# A nanobody against PurS: side chains at the interface

The target is PurS from Pyrodictiaceae, a subunit of the purine biosynthesis enzyme phosphoribosylformylglycinamidine synthase. The binder is a nanobody (VHH) of 125 residues.

Target sequence: MPRHRVLVIVTYKPSARDPEGETLAAELRRLGYTWVQGIRAGKAFIVEVEAETREEAEKLVKEMAHETRLFNPAVHTLLVIPLA

Starting design: QVQLVESGGGVVQPGRSLRLSCAASGSLSSLVVIGWYRQAPGKQRELVASIIVAIDDKNYADSVKGRFTISRDNSKNTMYLQMNSLKPEDTAVYYCYAIKVFIDDNEQLSEETYWGQGTQVTVSS

Predicted complex (target, then binder):
Amino acid sequence: MPRHRVLVIVTYKPSARDPEGETLAAELRRLGYTWVQGIRAGKAFIVEVEAETREEAEKLVKEMAHETRLFNPAVHTLLVIPLA
Amino acid sequence: QVQLVESGGGVVQPGRSLRLSCAASGSLSSLVVIGWYRQAPGKQRELVASIIVAIDDKNYADSVKGRFTISRDNSKNTMYLQMNSLKPEDTAVYYCYAIKVFIDDNEQLSEETYWGQGTQVTVSS
């Protein structure tokens, strides 16, 4: 089967508390970067997938992310973007 | 809103080179993915090359790997596709594209894709 690459972006929703961003912002302010007012953290994954088509690869990755709790939909949001 | 304009297409003999340009009306540095598709007559569009902008991660379709190089010049808001060792099967309309990612009013990550109008590349004897 062909191999495809997809970019997966996961970030906290604006209304959700972002403990990672909060912790990082506090630490940066302690280091002297006092102009930092806040940080919203997220993750990006580059996933290689075996699938017949690029469209199938996107669908498989999206389904996997929801089924395996790669992200928590209560506090995160996710986007899947195909790569060449 | 980002407007994209391709240029640099033409008719060339096999084995020759062309360089495509894609000028953007807005900043390329605020986009997530930029790149090139192509569409040959009677075929579906094919993703040829892409860049994940933030990390400059370049990817190529197997059919062009080693022959094509994608690049960009942020100071000119322009991306490029250098096409070397052109073959008749590279004949297509080439489209640059760009993906903007945002969080919508429903707190969902969403994308908006911008397309150029295309530039014809013809490789024939």

Residues are numbered sequentially along each chain, without an antibody numbering scheme. All structures and effects described here come from computer prediction, and none has been measured.

The starting design lies across the target's β-strands and neighbouring loops. In CDR3, I99, V101, L109 and E111 cover a strand surface built around target L79 and I81, while I103 and E107 reach the target's K13–S15 loop. V33 of CDR1 also meets target I81. In CDR2, I52 rests against target L7, I46 and L83, and D57 and N59 engage target R5. Binder S50 and the framework residue L47 meet the end of the target chain at A84.

Each trial makes one or more replacements in the running best, initially the starting design, and is compared with it.

## Trial 1: E107F

With E107F in CDR3, predicted affinity decreases sharply. The glutamate lies along target K13, P14 and S15 and hydrogen-bonds to both the side chain and backbone of S15. A phenyl ring cannot reproduce those bonds, which may explain the loss, although the variant cannot be placed reliably. The starting design is kept.

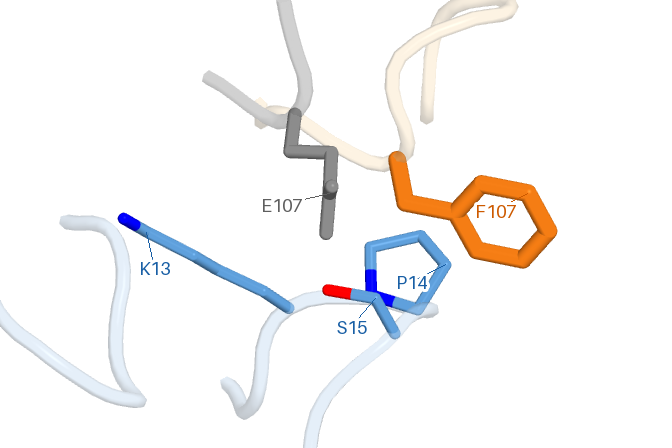
E107F near target K13, P14 and S15, with the variant laid onto the earlier pose and the old side chain in gray, the new one in orange and target residues in blue. Dashes in these pictures mark polar contacts in a single prediction; only those that persist from model to model count as bonds in the text.

## Trial 2: I52V

The CDR2 replacement I52V leaves computed binding about the same. Isoleucine touches target L7, I46 and L83, whereas the shorter valine reaches only L83, a residue that binder N59 now touches too. This hydrophobic patch seems to tolerate a slightly smaller partner, but with no gain, I52 stays.

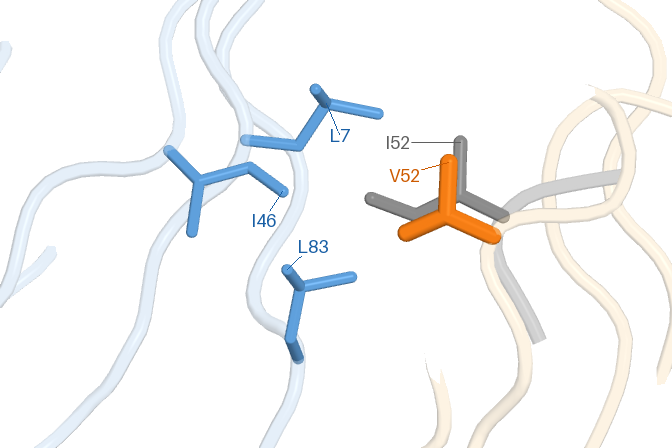
I52V beside target L7, I46 and L83.

## Trial 3: Q108I

Q108I makes the modelled interaction weaker and is dropped. This CDR3 glutamine only grazes target K13 and T77, and the variant's position on the target is uncertain. So little contact does not explain the loss; a branched hydrocarbon may be ill suited to these polar surroundings or to the shape of the loop.

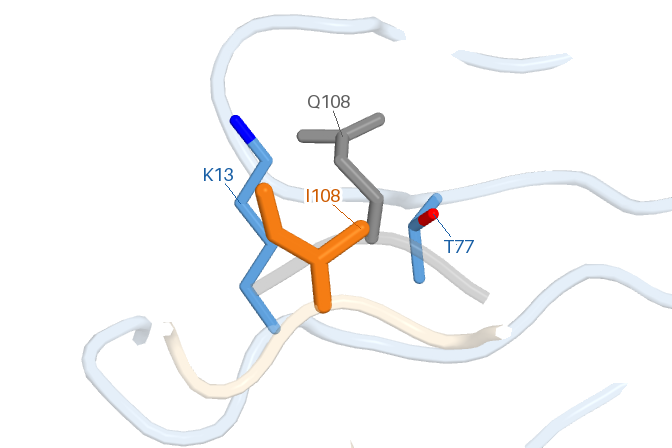
Q108I near target K13 and T77, with the variant laid onto the earlier pose.

## Trial 4: I103V/L109I

Under the CDR3 pair I103V/L109I, the modelled interface deteriorates. V103 gives up target P14 and only brushes R40. I109 keeps target T11, T77 and L79 but loses leucine's contacts with I9 and L78 and its backbone hydrogen bond to T77.

Other binder residues shift as well. Q108 gains target P14 and E107 gains a backbone hydrogen bond to R40, but E107 loses K13 and its bond to the S15 backbone, and I52 loses L7. The loop appears to settle less well, though neither replacement can be blamed alone. Both are discarded.

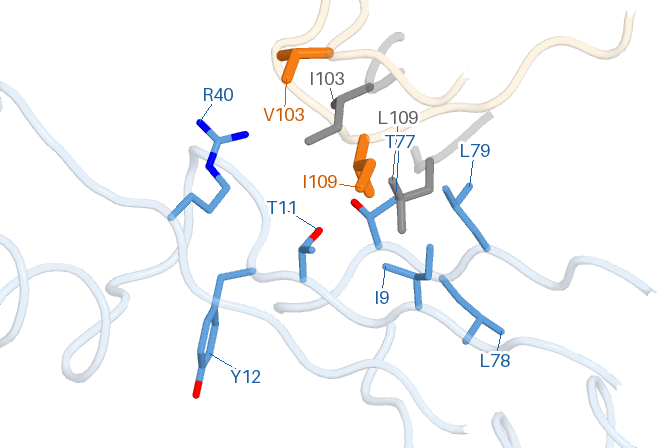
I103V/L109I with target I9, T11, Y12, R40, T77, L78 and L79.

## Trial 5: S110I

Computed binding goes down steeply with S110I, so the serine remains. This CDR3 residue sits at the edge of the interface, in marginal contact with target L79, and the variant yields no dependable pose. A hydrophobic neighbour on the target is evidently not enough to favor isoleucine, whose β-branch may disturb the local backbone.

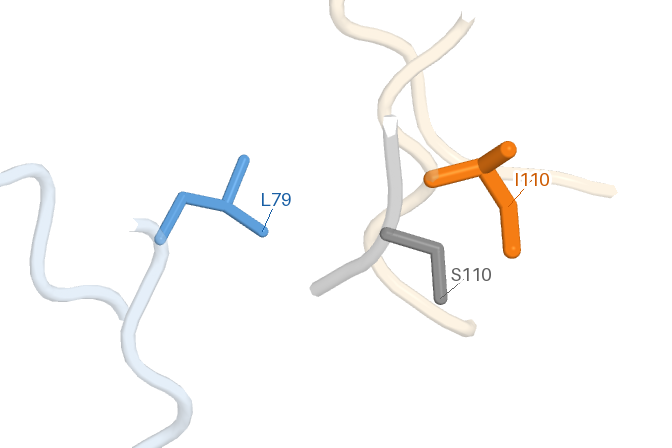
S110I beside target L79.

## Trial 6: E111L

E111L causes a large decrease in predicted affinity and is not retained. The CDR3 glutamate rests against target L79, so leucine might seem a natural partner, yet the model cannot settle on an arrangement for the variant. One possibility is that glutamate suits a rim position, covering L79 with its methylene groups while its charge stays in water.

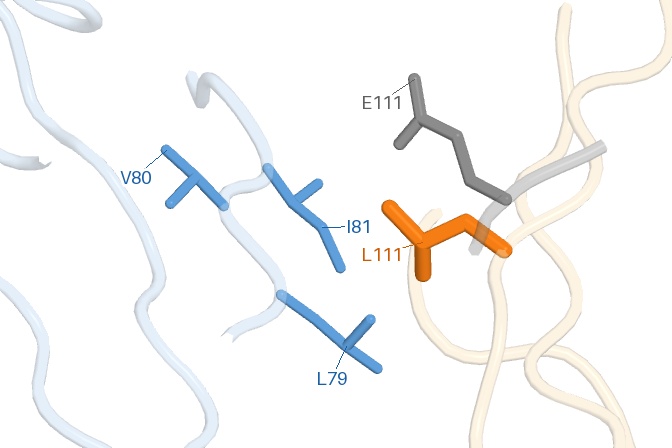
E111L near target L79, V80 and I81.

## Trial 7: V101I

When V101I is introduced in CDR3, the modelled interaction gets weaker. Valine sits against target L79, and isoleucine keeps the same chemistry while adding a carbon. The space may already be filled, but the variant's pose is too uncertain to show crowding. V101 is kept.

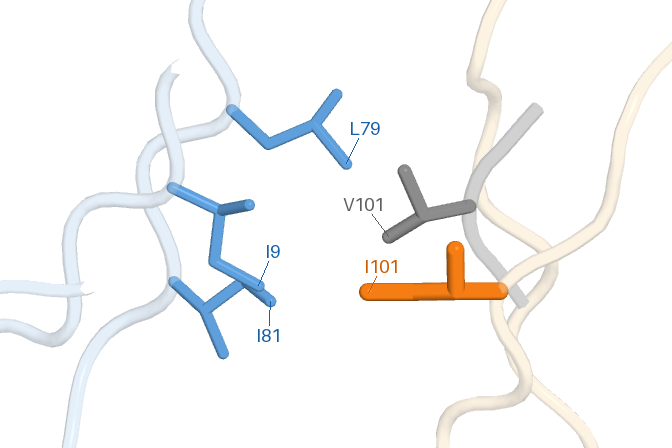
V101I near target I9, L79 and I81.

## Trial 8: S110K

With S110K, predicted affinity increases. Like serine, lysine only skims target L79, and the new contact appears far away, between binder L47 and target P82. Local contacts therefore do not explain the gain. A flexible, polar side chain may suit this edge better than the isoleucine tried earlier. The K110 design becomes the running best.

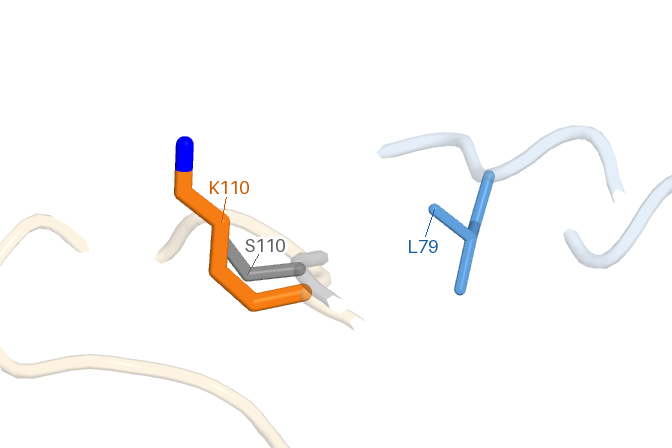
S110K beside target L79.

## Trial 9: I99W

The modelled interface deteriorates greatly with I99W, and the replacement is rejected. I99 in CDR3 makes a compact aliphatic contact with target I81, which binder V33 also touches. The much larger indole probably does not fit this shared space, though no trustworthy pose is available to confirm it.

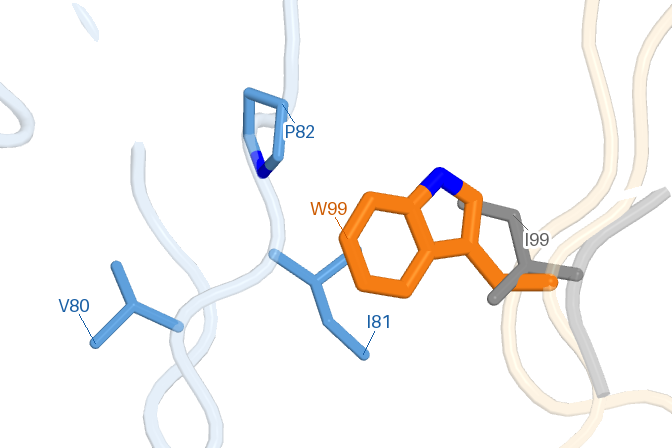
I99W near target V80, I81 and P82.

## Trial 10: Q108E/E111D

Q108E/E111D sends computed binding far down, and neither replacement is kept. Q108E adds a negative charge at the margin near target K13 and T77. E111D keeps its charge but shortens the chain that lies against target L79, perhaps drawing the carboxylate toward a nonpolar surface. The variant cannot be positioned with confidence, and the two effects cannot be separated.

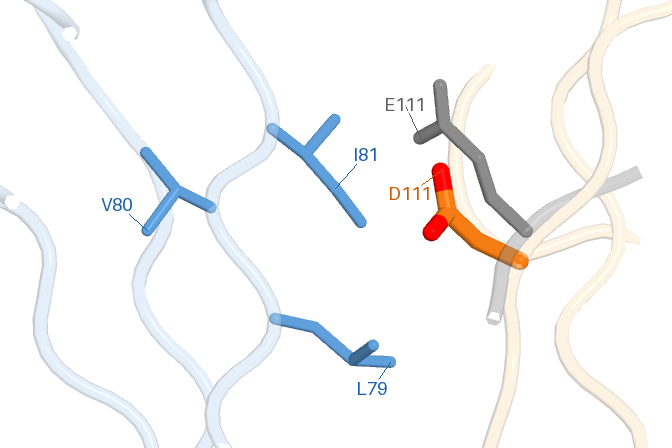
E111D near target L79, V80 and I81.

## Trial 11: E107M

After E107M, the modelled interaction is much weaker. Methionine resembles glutamate in length and flexibility and could in principle lie along target K13 and P14, but it is a poor hydrogen-bond partner for S15. No reliable pose emerges. The result suggests that reach alone is insufficient, and E107 stays.

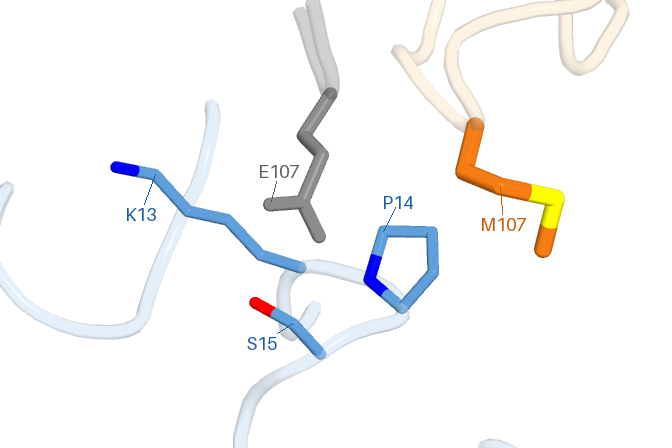
E107M near target K13, P14 and S15, with the variant laid onto the earlier pose.

## Trial 12: E107S

Predicted affinity decreases heavily with E107S, leaving the running best unchanged. Serine can form hydrogen bonds, but it is neutral and probably too short to reach target S15 as glutamate does. The placement of this variant is also unresolved. Polarity alone does not appear to satisfy this target loop.

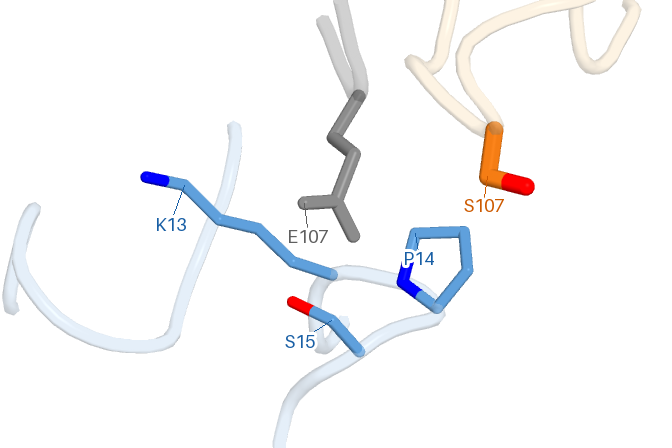
E107S near target K13, P14 and S15, with the variant laid onto the earlier pose.

## Trial 13: E107Q

For E107Q, computed binding goes down by a wide margin. Glutamine keeps the contact with target P14 but loses K13 and S15, including the hydrogen bonds. The disturbance spreads through CDR3: I103 leaves target P14, and L109 loses I9 and its backbone bond to T77.

Glutamine has nearly the shape of glutamate, so this result, together with those for phenylalanine, methionine and serine, points to the carboxylate itself as an anchor for the loop. E107 is retained.

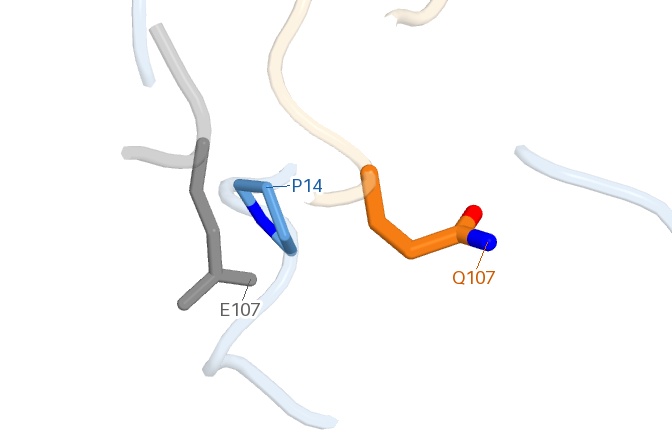
E107Q beside target P14, with the old binder laid onto the new pose.

## Trial 14: D57R/I103Y

The modelled interface improves with D57R/I103Y. In CDR3, Y103 keeps the contact that isoleucine makes with target P14, adds T77 and hydrogen-bonds to T11, which binder L109 no longer touches. A ring tipped with a hydroxyl plausibly suits this mixture of proline and threonines.

In CDR2, the salt bridge from D57 to target R5 disappears, and R57 lies against target I46 instead. Binder N59 loses its contact and hydrogen bond with R5 and gains L83, while the backbone of framework Y60 forms a hydrogen bond to R5. The gain cannot be assigned to either replacement alone, and both pass into the running best.

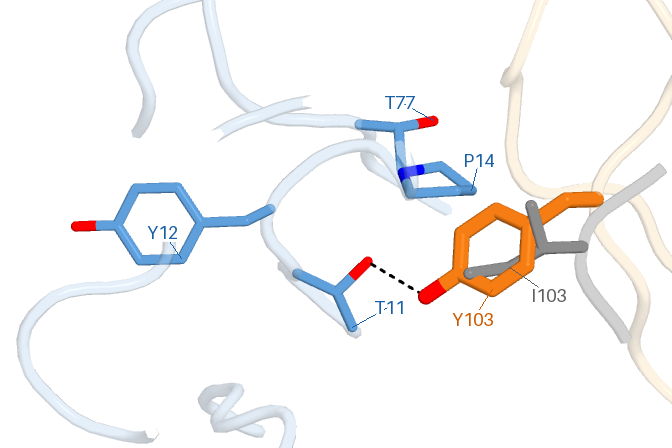
I103Y with target T11, Y12, P14 and T77.

## Trial 15: K110V

K110V decreases predicted affinity. Valine, like lysine, hardly meets target L79, and the loss comes despite a new hydrogen bond from binder Y103 to the backbone of target Y12. The contacts offer no explanation. However, valine and isoleucine both fare badly here, which suggests that the position disfavors β-branched hydrophobic residues. K110 stays.

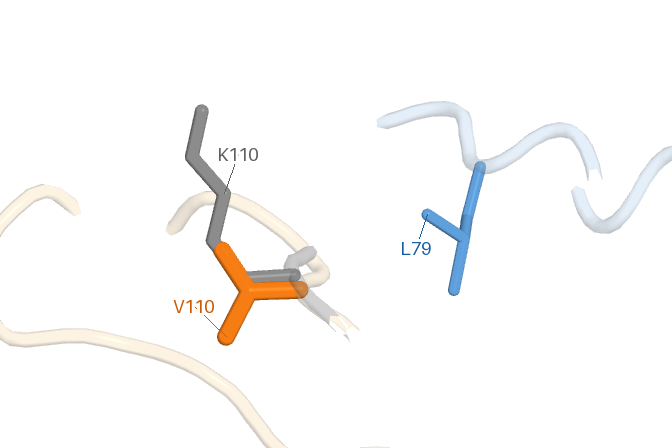
K110V beside target L79.

## Trial 16: L109H

The modelled interaction becomes far weaker with L109H, which is set aside. Leucine fits among target I9, T77 and L79, and its backbone hydrogen-bonds to T77. A flat, polar imidazole is probably a poor match for this largely aliphatic surface, although the variant has no well-defined pose to inspect.

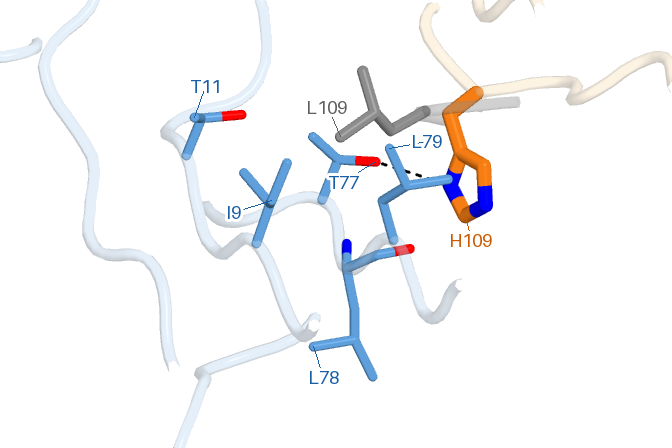
L109H near target I9, T11, T77, L78 and L79.

## Trial 17: V101I/L109A

Computed binding goes down with V101I/L109A. I101 still touches target L79. A109 preserves the backbone hydrogen bond to T77 and the contacts with T77 and L79, but no longer reaches I9, and binder N59 loses target L83. Removing most of the leucine side chain may be costly, but V101I is also unfavorable alone in trial 7, so the share due to alanine is unknown. Neither is carried forward.

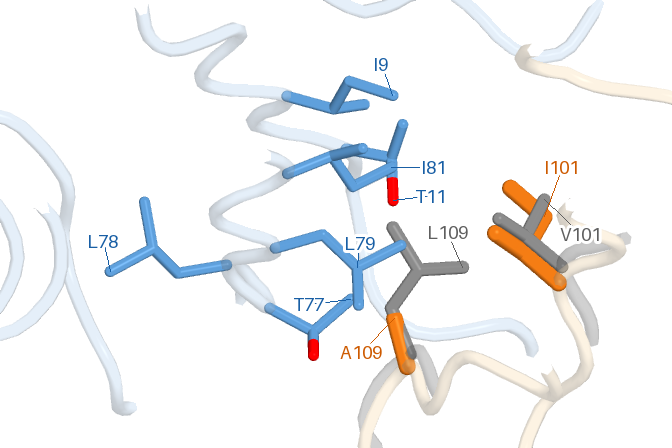
V101I/L109A with target I9, T11, T77, L78, L79 and I81.

## Trial 18: N59E

With N59E in CDR2, the modelled interaction gets stronger. In the running best, asparagine touches target L83 and A84. Glutamate gives up L83, keeps A84 and reaches R5, forming a salt bridge with it. The likely benefit is that this target arginine regains an acidic partner, which it lacks after D57R. E59 is carried forward.

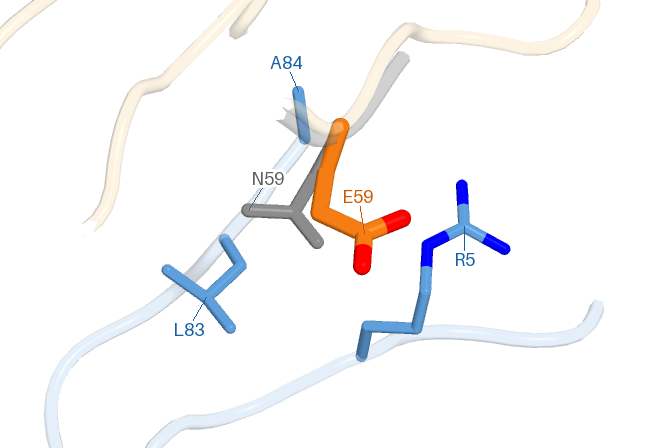
N59E with target R5, L83 and A84.

## The resulting design

The best design overall carries D57R/N59E/I103Y/S110K. Its predicted affinity is much higher than that of the starting design, and its interface is modelled with moderate confidence.

Final design: QVQLVESGGGVVQPGRSLRLSCAASGSLSSLVVIGWYRQAPGKQRELVASIIVAIDRKEYADSVKGRFTISRDNSKNTMYLQMNSLKPEDTAVYYCYAIKVFYDDNEQLKEETYWGQGTQVTVSS

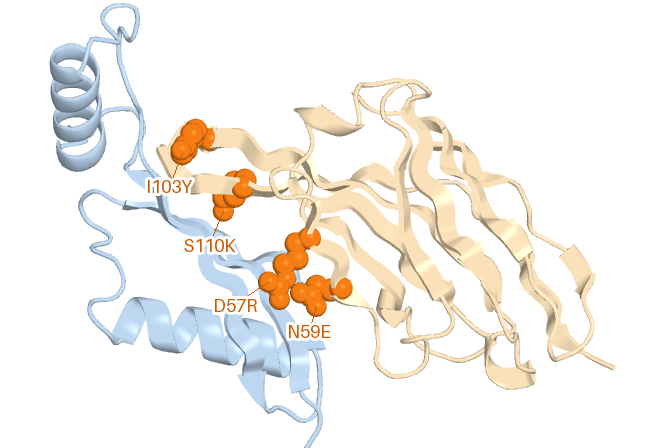
The whole final complex, with the target in pale blue, the binder in pale orange and the side chains that differ from the start as orange spheres.

## What this target wants from a binder

On the strand surface formed by target I9, L79 and I81, the predictions favor well-fitted aliphatic side chains: binder I99, V101 and L109, with L109 also bonding through its backbone to target T77. Extra bulk at binder positions 99 and 101, or histidine at 109, is best avoided. The patch at target L7, I46 and L83 accepts either isoleucine or valine at binder position 52.

The polar sites favor particular partners. The target's K13–S15 loop prefers glutamate at binder position 107 over every substitute tried, even glutamine. Target R5 is served by a salt bridge from binder E59, although framework K65 leaves a like charge nearby. Binder Y103, spanning target T11, P14 and T77, and R57, against target I46, are supported only as a pair.

At the rim, the predictions favor polar residues, with glutamine at binder position 108, lysine at 110 and glutamate at 111. Every hydrophobic replacement tried at these positions decreases predicted affinity, even next to target L79, so light contact should not be taken to mean that a position can be changed freely.